# Varying a minibinder against an Rrf2 family regulator

The target is an Rrf2 family transcriptional regulator from Rhizobiaceae, and the binder is a helical miniprotein of 66 residues.

Target sequence: MHVFGLDYLTQTPMRLTKYTDYAMRLMIYLGSRPSGLSSIREISDTFSVSQNHMMKVVQDLANAEFLESVRGRNGGIRLARPTNEINLGALLRHTEGLTDLIDCHGCRIAPACALPSVLSEATAAFVAVFDKYTLADLVGKRSALGELLGFGGHSSR

Starting binder: GKPKLTKKMFEDEYKEFVKKTSTLDEATNDYFIYFMQNTDDNDIDAAEEQEELFEEYLSRLKEYYA

Predicted structure:
């Protein structure tokens, strides 16, 4: 008999979605990588996720102009802009869609309820922190991050 | 959105992949990028059908280079 309360209790509140988690990690990886294009397999192996799952993350981020993809024999994925031009608040808004934290559909008190405006204020404050940072602030010029990702043994430029 | 990919479009692109690439890794990487650039993930029903076609042709690609 599996314990029906444990799955519910292990879904920690205030955790970013799995999608946002992977999207942020992918952006950090590509920003830490020496110049060049990353293959889908390279990225999928790095994060230990299926190529199909990673493809969907890349497709979404490319459609939002955070990444670009290049066809061909030496094709692959890269950041669409320099790391200092990628705002983390903009990225978070795209991946989390923080406009509807609560579903008011069918709620009888919705016409007079103030809860959505309180949640909107909280969301704005949360995102405002991310608006102060770019991807460059996470990646840095020289860091242990490159060594952990397997880029060790050469300097970032 | 983008036009829905058909079986004929997948078949035509498969034929070009096997002509243009020399390794499985090159072919699958370019094939993933082809799929990403030519599909719309906003149509859930179409996406499921397109994923089945994608998996079919990905499997054929693996067999070709095996």
């Amino acid at each position: 008999m599996h314990v029906f309360g444990l799955d519910y209790l292990t879904q920690t509140p205030m955790r970013l979605t799995k999608y946002t988690d992977y999207a942020m990690r992918l952006m950090i990886y590509l920003g830490s990588r020496p110049s060049g294009l990353s293959s889908i397999r390279e990225i999928s192996d790095t994060f230990s996720v299926s190529q199909n799952h990673m493809m969907k993350v890349v497709q979404d981020l490319a459609n939002a102009e955070f990444l670009e993809s290049v066809r061909g024999r030496n094709g692959g994925i890269r950041l669409a802009r320099p790391t200092n031009e990628i705002n983390l608040g903009a990225l978070l808004r795209h991946t989390e869609g923080l406009t509807d934290l609560i579903d008011c559909h069918g709620c009888r008190i919705a016409p007079a309820c103030a809860l959505p405006s309180v949640l909107s204020e909280a969301t704005a404050a949360f995102v405002a922190v991310f608006d102060k940072y770019t991807l460059a602030d996470l990646v840095g010029k020289r860091s242990a991050l490159g060594e952990l990702l397997g880029f060790g043994g050469h300097s970032s430029r | 959105g983008k036009p829905k990919l058909t079986k004929k479009m997948f078949e035509d692109e498969y034929k070009e992949f096997v002509k243009k690439t020399s390794t499985l890794d090159e072919a699958t990487n370019d094939y993933f990028i082809y799929f990403m650039q030519n599909t719309d993930d906003n149509d859930i029903d179409a996406a499921e059908e397109q994923e089945e076609l994608f998996e079919e042709y990905l499997s054929r690609l693996k067999e070709y280079y095996a």

The site on the target has a helical side, where Ile40, Met55 and Val58 offer nonpolar surface among Arg41, Gln51, Asn52, Lys56 and Gln59. Beside it, a strand carrying Ser69 and Val70 leads into a loop of Arg71, Gly72, Arg73 and Gly75. The binder lays its second helix across both regions, with its first helix near the arginine loop and its third near the helical side.

All structures and binding outcomes here are computed, not measured. Each round applies one or more swaps to the parent, meaning the best binder so far, and compares the variant with it.

## Round 1: N29Q

Binder Asn29, on the second helix, rests against target Ser39 and hydrogen-bonds to the backbone of Ile40 and Gly75. With glutamine, predicted binding is much weaker, and the parent stays.

The variant has no reliable docked position. Glutamine keeps the amide but adds a methylene, which probably pushes that group past its partners. Backbone atoms have little freedom to follow it.

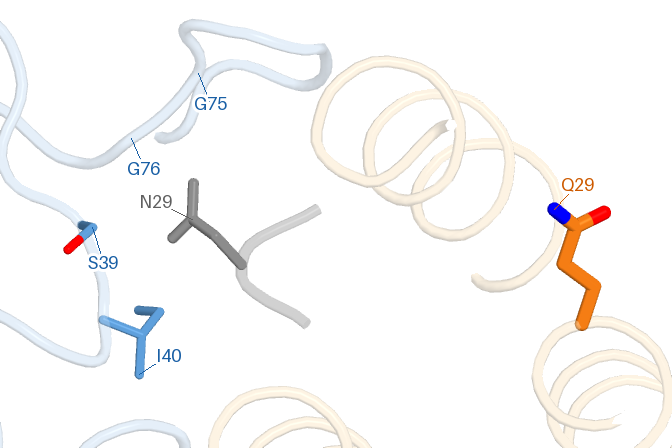
N29Q laid onto the parent's pose, with the old side chain gray, the new one orange, and target Ser39, Ile40, Gly75 and Gly76 blue. Throughout, dashed lines are the polar contacts of just the one model drawn; the description keeps to bonds found in a majority of the models.

## Round 2: D40A

Binder Asp40 lies in the loop after the second helix and has no lasting contact with the target. The modelled interaction is essentially unchanged, so the swap is not kept. Alanine makes no steady contact either, suggesting that this side chain matters little to the interface.

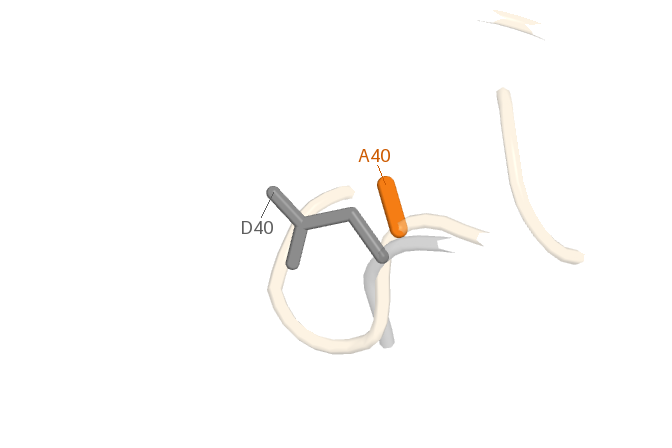
D40A, with no target residue near enough to be drawn.

## Round 3: N29T/F32K/E51M

In the parent, Asn29 bonds to the target backbone, Phe32 covers target Ile40, Gln51 and Met55, and Glu51 forms a salt bridge with target Lys56. Together these swaps make the modelled interaction far weaker, and all are dropped.

No dependable complex emerges. Threonine may fall short of the backbone, lysine puts a charge by a nonpolar patch, and methionine cannot form the salt bridge, but their effects cannot be separated.

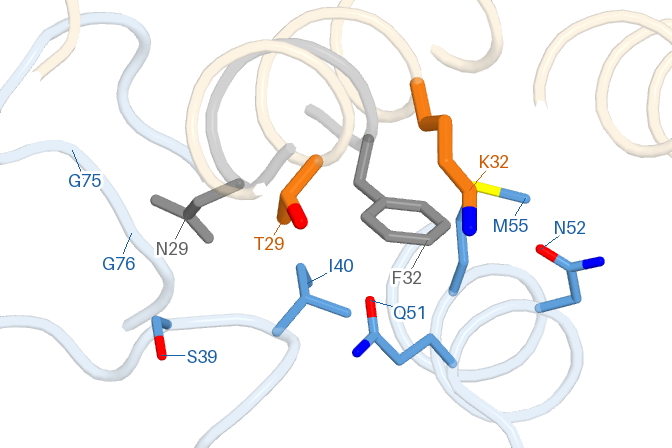
F32K and N29T laid onto the parent's pose, near target Ser39, Ile40, Gln51, Met55 and Gly75.

## Round 4: D30K/Y34I/E55W

Binder Asp30 pairs with target Arg71 and bonds to the backbone of Gly72. Binder Tyr34 leans on the same arginine, while Glu55, on the third helix, hydrogen-bonds to target Asn52. Predicted binding is much weaker, leaving the parent in place.

The variant's placement is uncertain. A positive lysine facing target Arg71 is a plausible cause, though the other swaps may contribute.

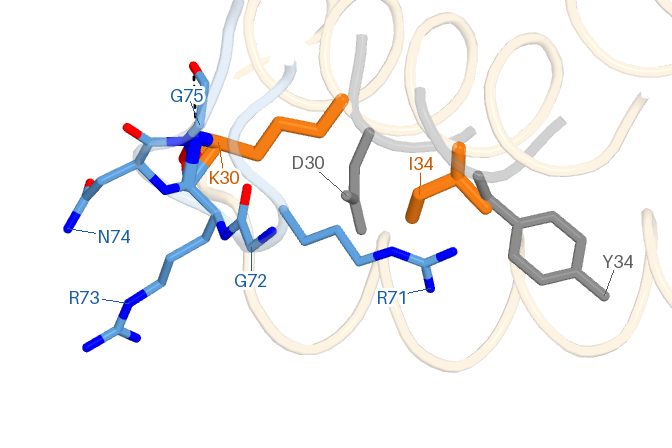
D30K and Y34I beside the target loop from Arg71 to Gly75.

## Round 5: F54N

Phe54, on the binder's third helix, lies against target Met55. Asparagine leaves predicted binding about the same and is not carried forward.

The new side chain only grazes target Asn52. Elsewhere, binder Lys2 and Asp41 gain hydrogen bonds to target Asn63, while binder Glu55 loses its bond to Asn52. The ring may be dispensable, or these shifts may offset its loss.

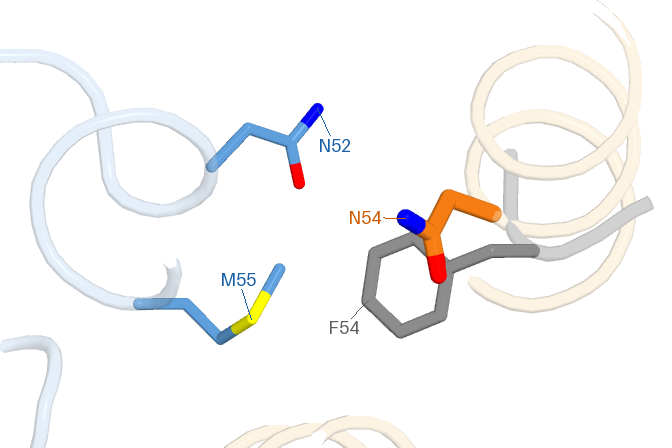
F54N with target Asn52 and Met55.

## Round 6: F17D/N29W/F32W

Phe17, on the binder's first helix, just brushes target Arg71. Binder Asn29 holds the target backbone, and Phe32 sits on the patch around target Met55. The modelled interaction gets far weaker, and the parent is retained.

The prediction settles on no clear binding mode. Tryptophan at 29 probably cannot fit where a small amide meets backbone, so this round says little about the other swaps individually.

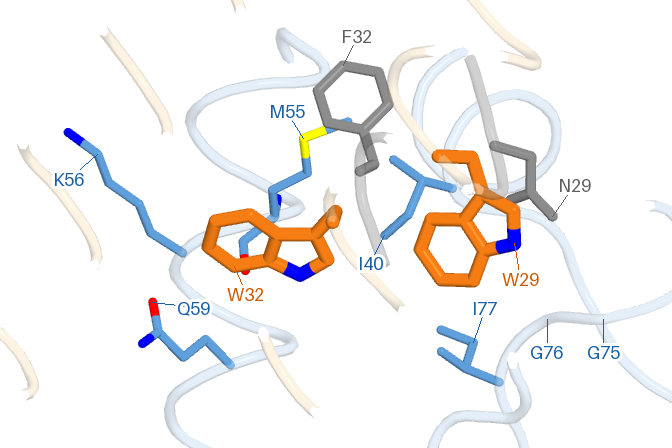
N29W and F32W among target Ile40, Met55, Lys56, Gln59 and Gly75 to Ile77.

## Round 7: F17L/E26D/Q37L

Binder Phe17 skims target Arg71, and binder Glu26 forms a salt bridge with target Arg73. Binder Gln37 hydrogen-bonds to target Ser69 and touches Arg71. Predicted binding holds level, and the swaps are set aside.

Leu17 still skims the target, Asp26 loses steady contact, and Leu37 keeps only the packing against target Arg71. The lost polar contacts seem inessential, perhaps because water competes well for such groups.

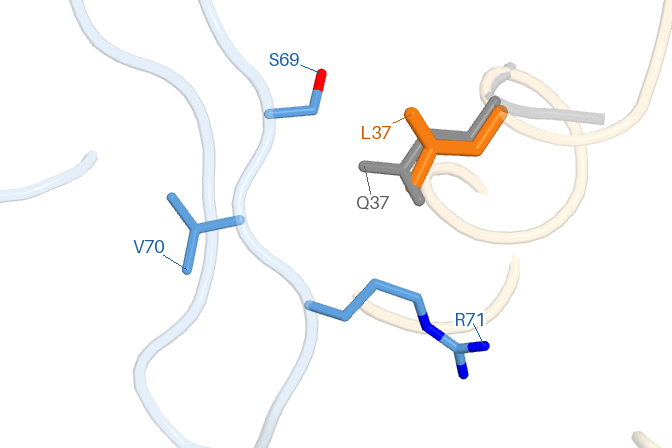
Q37L beside target Ser69, Val70 and Arg71.

## Round 8: F32L/D41E

Binder Phe32 contacts target Ile40, Gln51 and Met55, while the binder's loop residue Asp41 sits near the like charge of target Asp60. There is no appreciable change in the modelled interaction, so the parent stands.

Leu32 still reaches target Ile40 and Met55, which suggests that an aromatic ring is optional. Glu41 touches target Gln59 and Asp60 but keeps the unfavorable charge pairing.

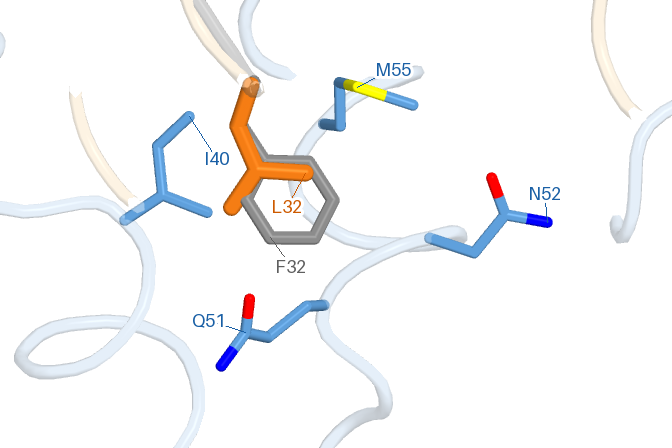
F32L with target Ile40, Gln51, Asn52 and Met55.

## Round 9: M36N

Binder Met36 nestles among target Met55, Val58 and Gln59, and its backbone hydrogen-bonds to that glutamine. Asparagine makes predicted binding much weaker and is discarded.

The variant cannot be placed with confidence. A short polar side chain would probably leave this nonpolar surface poorly covered while paying to shed its water.

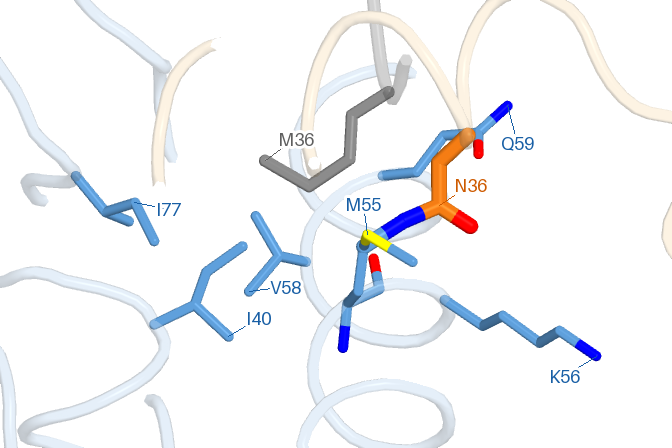
M36N near target Ile40, Met55, Val58 and Gln59.

## Round 10: F32V

This swap alone replaces the binder ring that covers target Ile40, Gln51 and Met55. The modelled interaction gets weaker, and Phe32 stays.

The docking is too uncertain to assign new contacts. Since leucine is tolerated in round 8, valine may simply lack reach. Its branching close to the backbone also suits a helix less well.

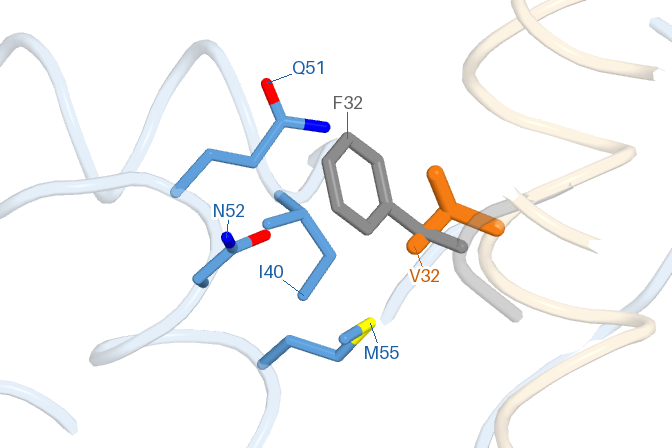
F32V facing target Ile40, Gln51, Asn52 and Met55.

## Round 11: T21F

Thr21, in the loop between the binder's first and second helices, makes no steady contact with the target. With phenylalanine, predicted binding is much stronger, and this variant becomes the parent.

Phe21 lies against target Gly72 and Arg73. Glycine leaves its backbone exposed and arginine offers a long stem with a flat end, so the gain probably comes from a ring covering surface that threonine could not reach.

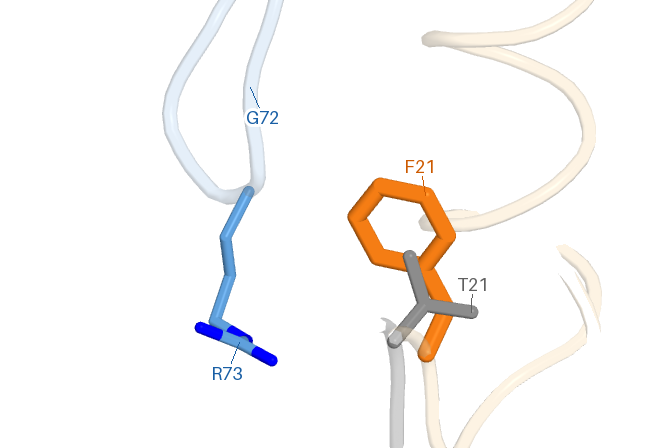
T21F beside target Gly72 and Arg73.

## Round 12: F32Y/Y34W

In this parent, Phe32 touches target Ile40, Gln51, Asn52 and Met55, and Tyr34 rests on target Arg71. The modelled interaction gets stronger, and both swaps are carried forward.

Tyr32 preserves the packing and adds a hydrogen bond to target Asn52. Trp34 presents a broader ring to target Arg71, which could improve stacking with its charged group. Either swap, or both, may account for the gain.

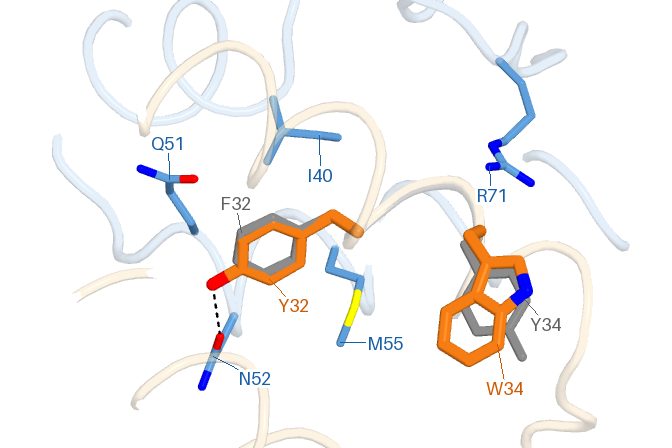
F32Y and Y34W with target Ile40, Gln51, Asn52, Met55 and Arg71.

## Round 13: I33Y/Q37T

Binder Ile33 fits against target Ser69, Val70, Arg71 and Gly76. A helical turn later, Gln37 bonds to target Ser69. Predicted binding is far weaker, and neither swap is kept.

No trustworthy arrangement is found. Because position 37 gives up its hydrogen bonds without apparent cost in round 7, crowding by the bulky Tyr33 is the likelier cause, although it is not tested alone.

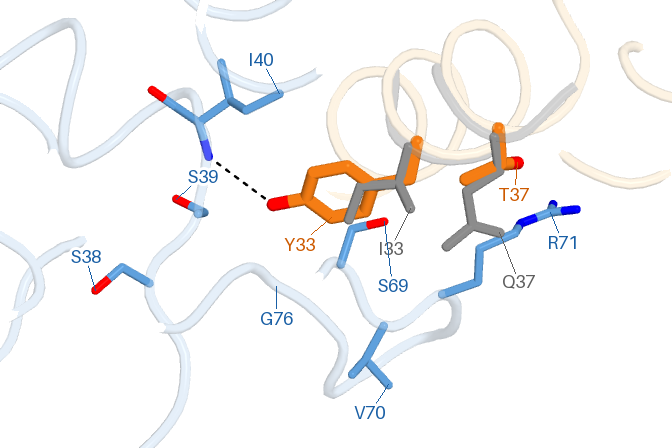
I33Y and Q37T near target Ser39, Ile40, Ser69, Val70, Arg71 and Gly76.

## Round 14: M36H

Binder Met36 fills the space by target Met55, Val58 and Gln59. With histidine the modelled interaction gets much weaker, so methionine remains.

His36 bonds to target Asn52 and touches Met55, Lys56 and Gln59, but no longer Val58. On the binder, Tyr32 loses its hydrogen bond, Phe35 its packing and Thr39 its backbone bond. As with asparagine, a polar group seems a poor substitute for a flexible nonpolar chain, even when it finds a partner.

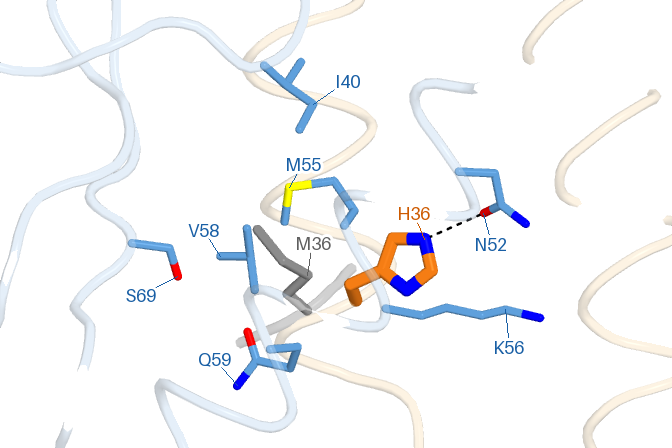
M36H among target Asn52, Met55, Lys56, Val58 and Gln59.

## Round 15: K20E

Lys20, at the end of the binder's first helix, hydrogen-bonds through its backbone to target Arg73. Reversing the charge leaves predicted binding much as it was, and the parent is unchanged. Glu20 makes the same backbone bond, which probably explains why the side chain matters so little.

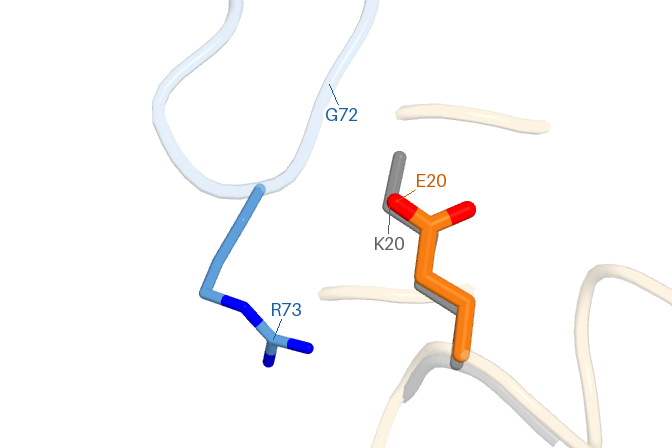
K20E with target Gly72 and Arg73.

## Round 16: T28E/Y32R

Binder Thr28 only just reaches target Gln51, while Tyr32 covers the patch around target Met55 and bonds to Asn52. The modelled interaction stays about even, and the pair is not adopted.

Glu28 remains at the margin. Arg32 lies along target Ile40, Gln51 and Met55 and hydrogen-bonds to Gln51 and Asn52, so its long stem and polar tip may stand in for tyrosine.

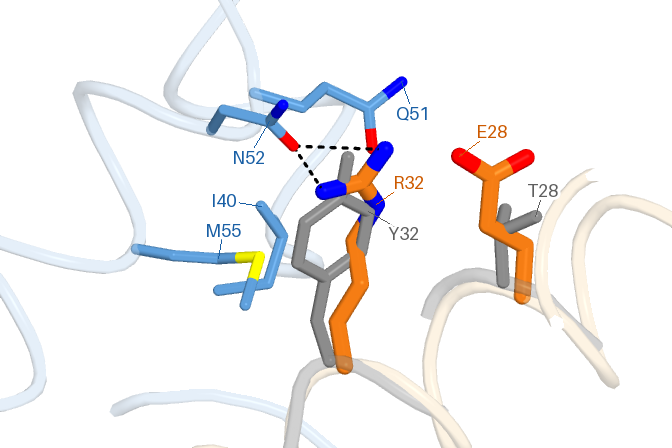
Y32R and T28E near target Ile40, Gln51, Asn52 and Met55.

## Round 17: T28E/D41P/E63A

Binder Thr28 grazes target Gln51, binder Asp41 sits near target Asp60, and Glu63 on the third helix has no stable target contact. Predicted binding is stronger, and all three swaps enter the parent.

Glu28 now forms a salt bridge with target Arg41 and a hydrogen bond to Gln51. It makes neither in round 16, possibly because the neighboring Arg32 competes for it. Pro41 rests on target Gln59 and removes the like-charge pairing, while Ala63 stays out of contact. The swaps at 28 and 41 are both plausible contributors, but neither is isolated.

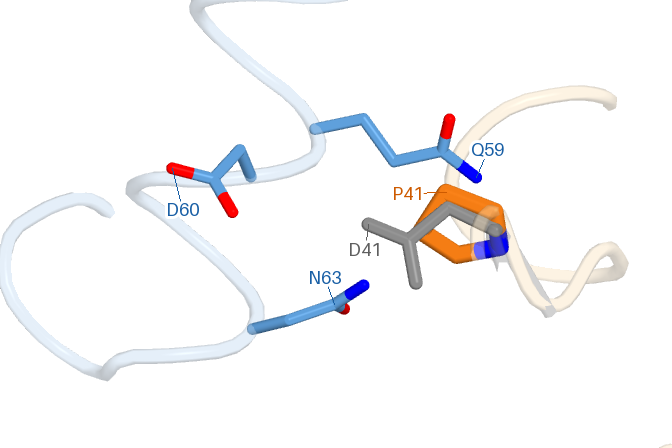
D41P beside target Gln59, Asp60 and Asn63.

## Round 18: D30E

Binder Asp30 forms a salt bridge with target Arg71 and bonds to the backbone of Gly72. Lengthening it to glutamate makes the modelled interaction weaker, so aspartate stays.

Glu30 keeps the same contacts, which therefore do not explain the result. However, binder Asn29 loses its bond to target Ile40, and binder Glu26 its packing against Arg73. The extra length may nudge the helix out of position.

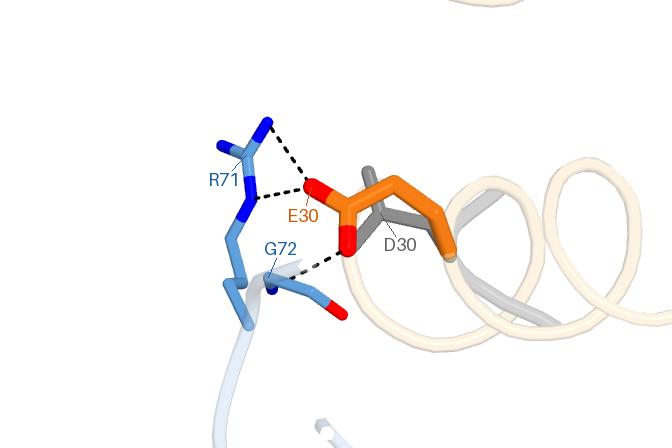
D30E with target Arg71 and Gly72.

## Round 19: N29Y/T39L/P41D

Binder Asn29 bonds to the backbone of target Ile40 and Gly75. In the binder's loop, Thr39 hydrogen-bonds to target Gln59 and Pro41 leans on it. Predicted binding is much weaker, and the parent is kept.

The complex is too uncertain to read. Every variant replacing Asn29 fares similarly, which points toward Tyr29, though losing the Thr39 hydroxyl and restoring a negative charge at 41 may add to the cost.

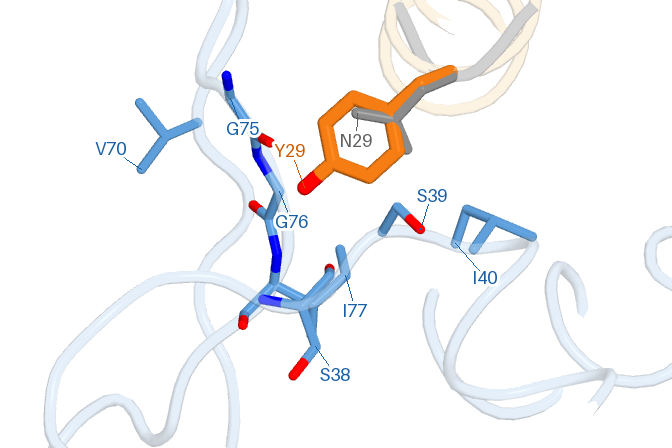
N29Y laid onto the parent's pose, near target Ser39, Ile40, Val70, Gly75 and Gly76.

## The resulting design

The best design is the round 17 variant, which carries T21F/T28E/F32Y/Y34W/D41P/E63A. Its interface is confidently modelled, and its predicted binding is much stronger than that of the start.

Final binder: GKPKLTKKMFEDEYKEFVKKFSTLDEAENDYYIWFMQNTDPNDIDAAEEQEELFEEYLSRLKAYYA

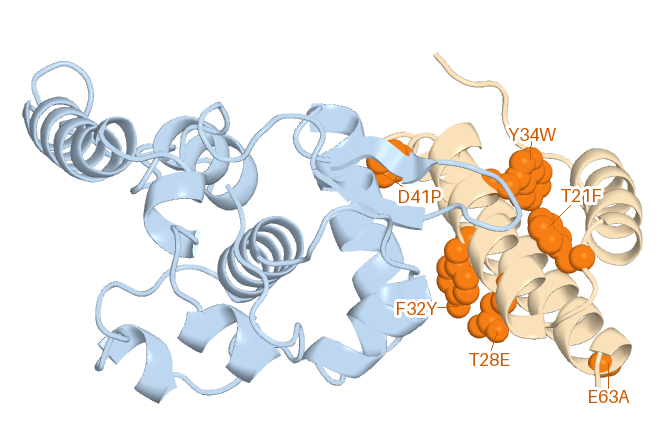
The whole final complex, with the target pale blue, the binder pale orange and the side chains that differ from the start as orange spheres.

## What this target wants from a binder

The predictions favor a closely fitted second helix. Binder Asn29 supplies a short amide for the target backbone, and Met36 a flexible nonpolar chain for target Met55 and Val58. At binder position 30, aspartate suits target Arg71 better than glutamate does. A compact nonpolar Ile33 also appears important, on less direct evidence. Position 32 accepts more variety, provided the side chain reaches target Ile40 and Met55, and tyrosine there also bonds to Asn52.

Around that core, the clearest predicted gain comes from an aromatic ring at binder position 21, against target Gly72 and Arg73. Binder Tyr32 with Trp34, and Glu28 with Pro41 and Ala63, are favored as groups. Binder positions 20, 40 and 54 tolerate the swaps tried.

The predictions argue against replacing binder Asn29, putting a polar residue at 36, lengthening Asp30 or shrinking position 32 to valine. A positive charge at 30 and a bulky ring at 33 are probably best avoided too.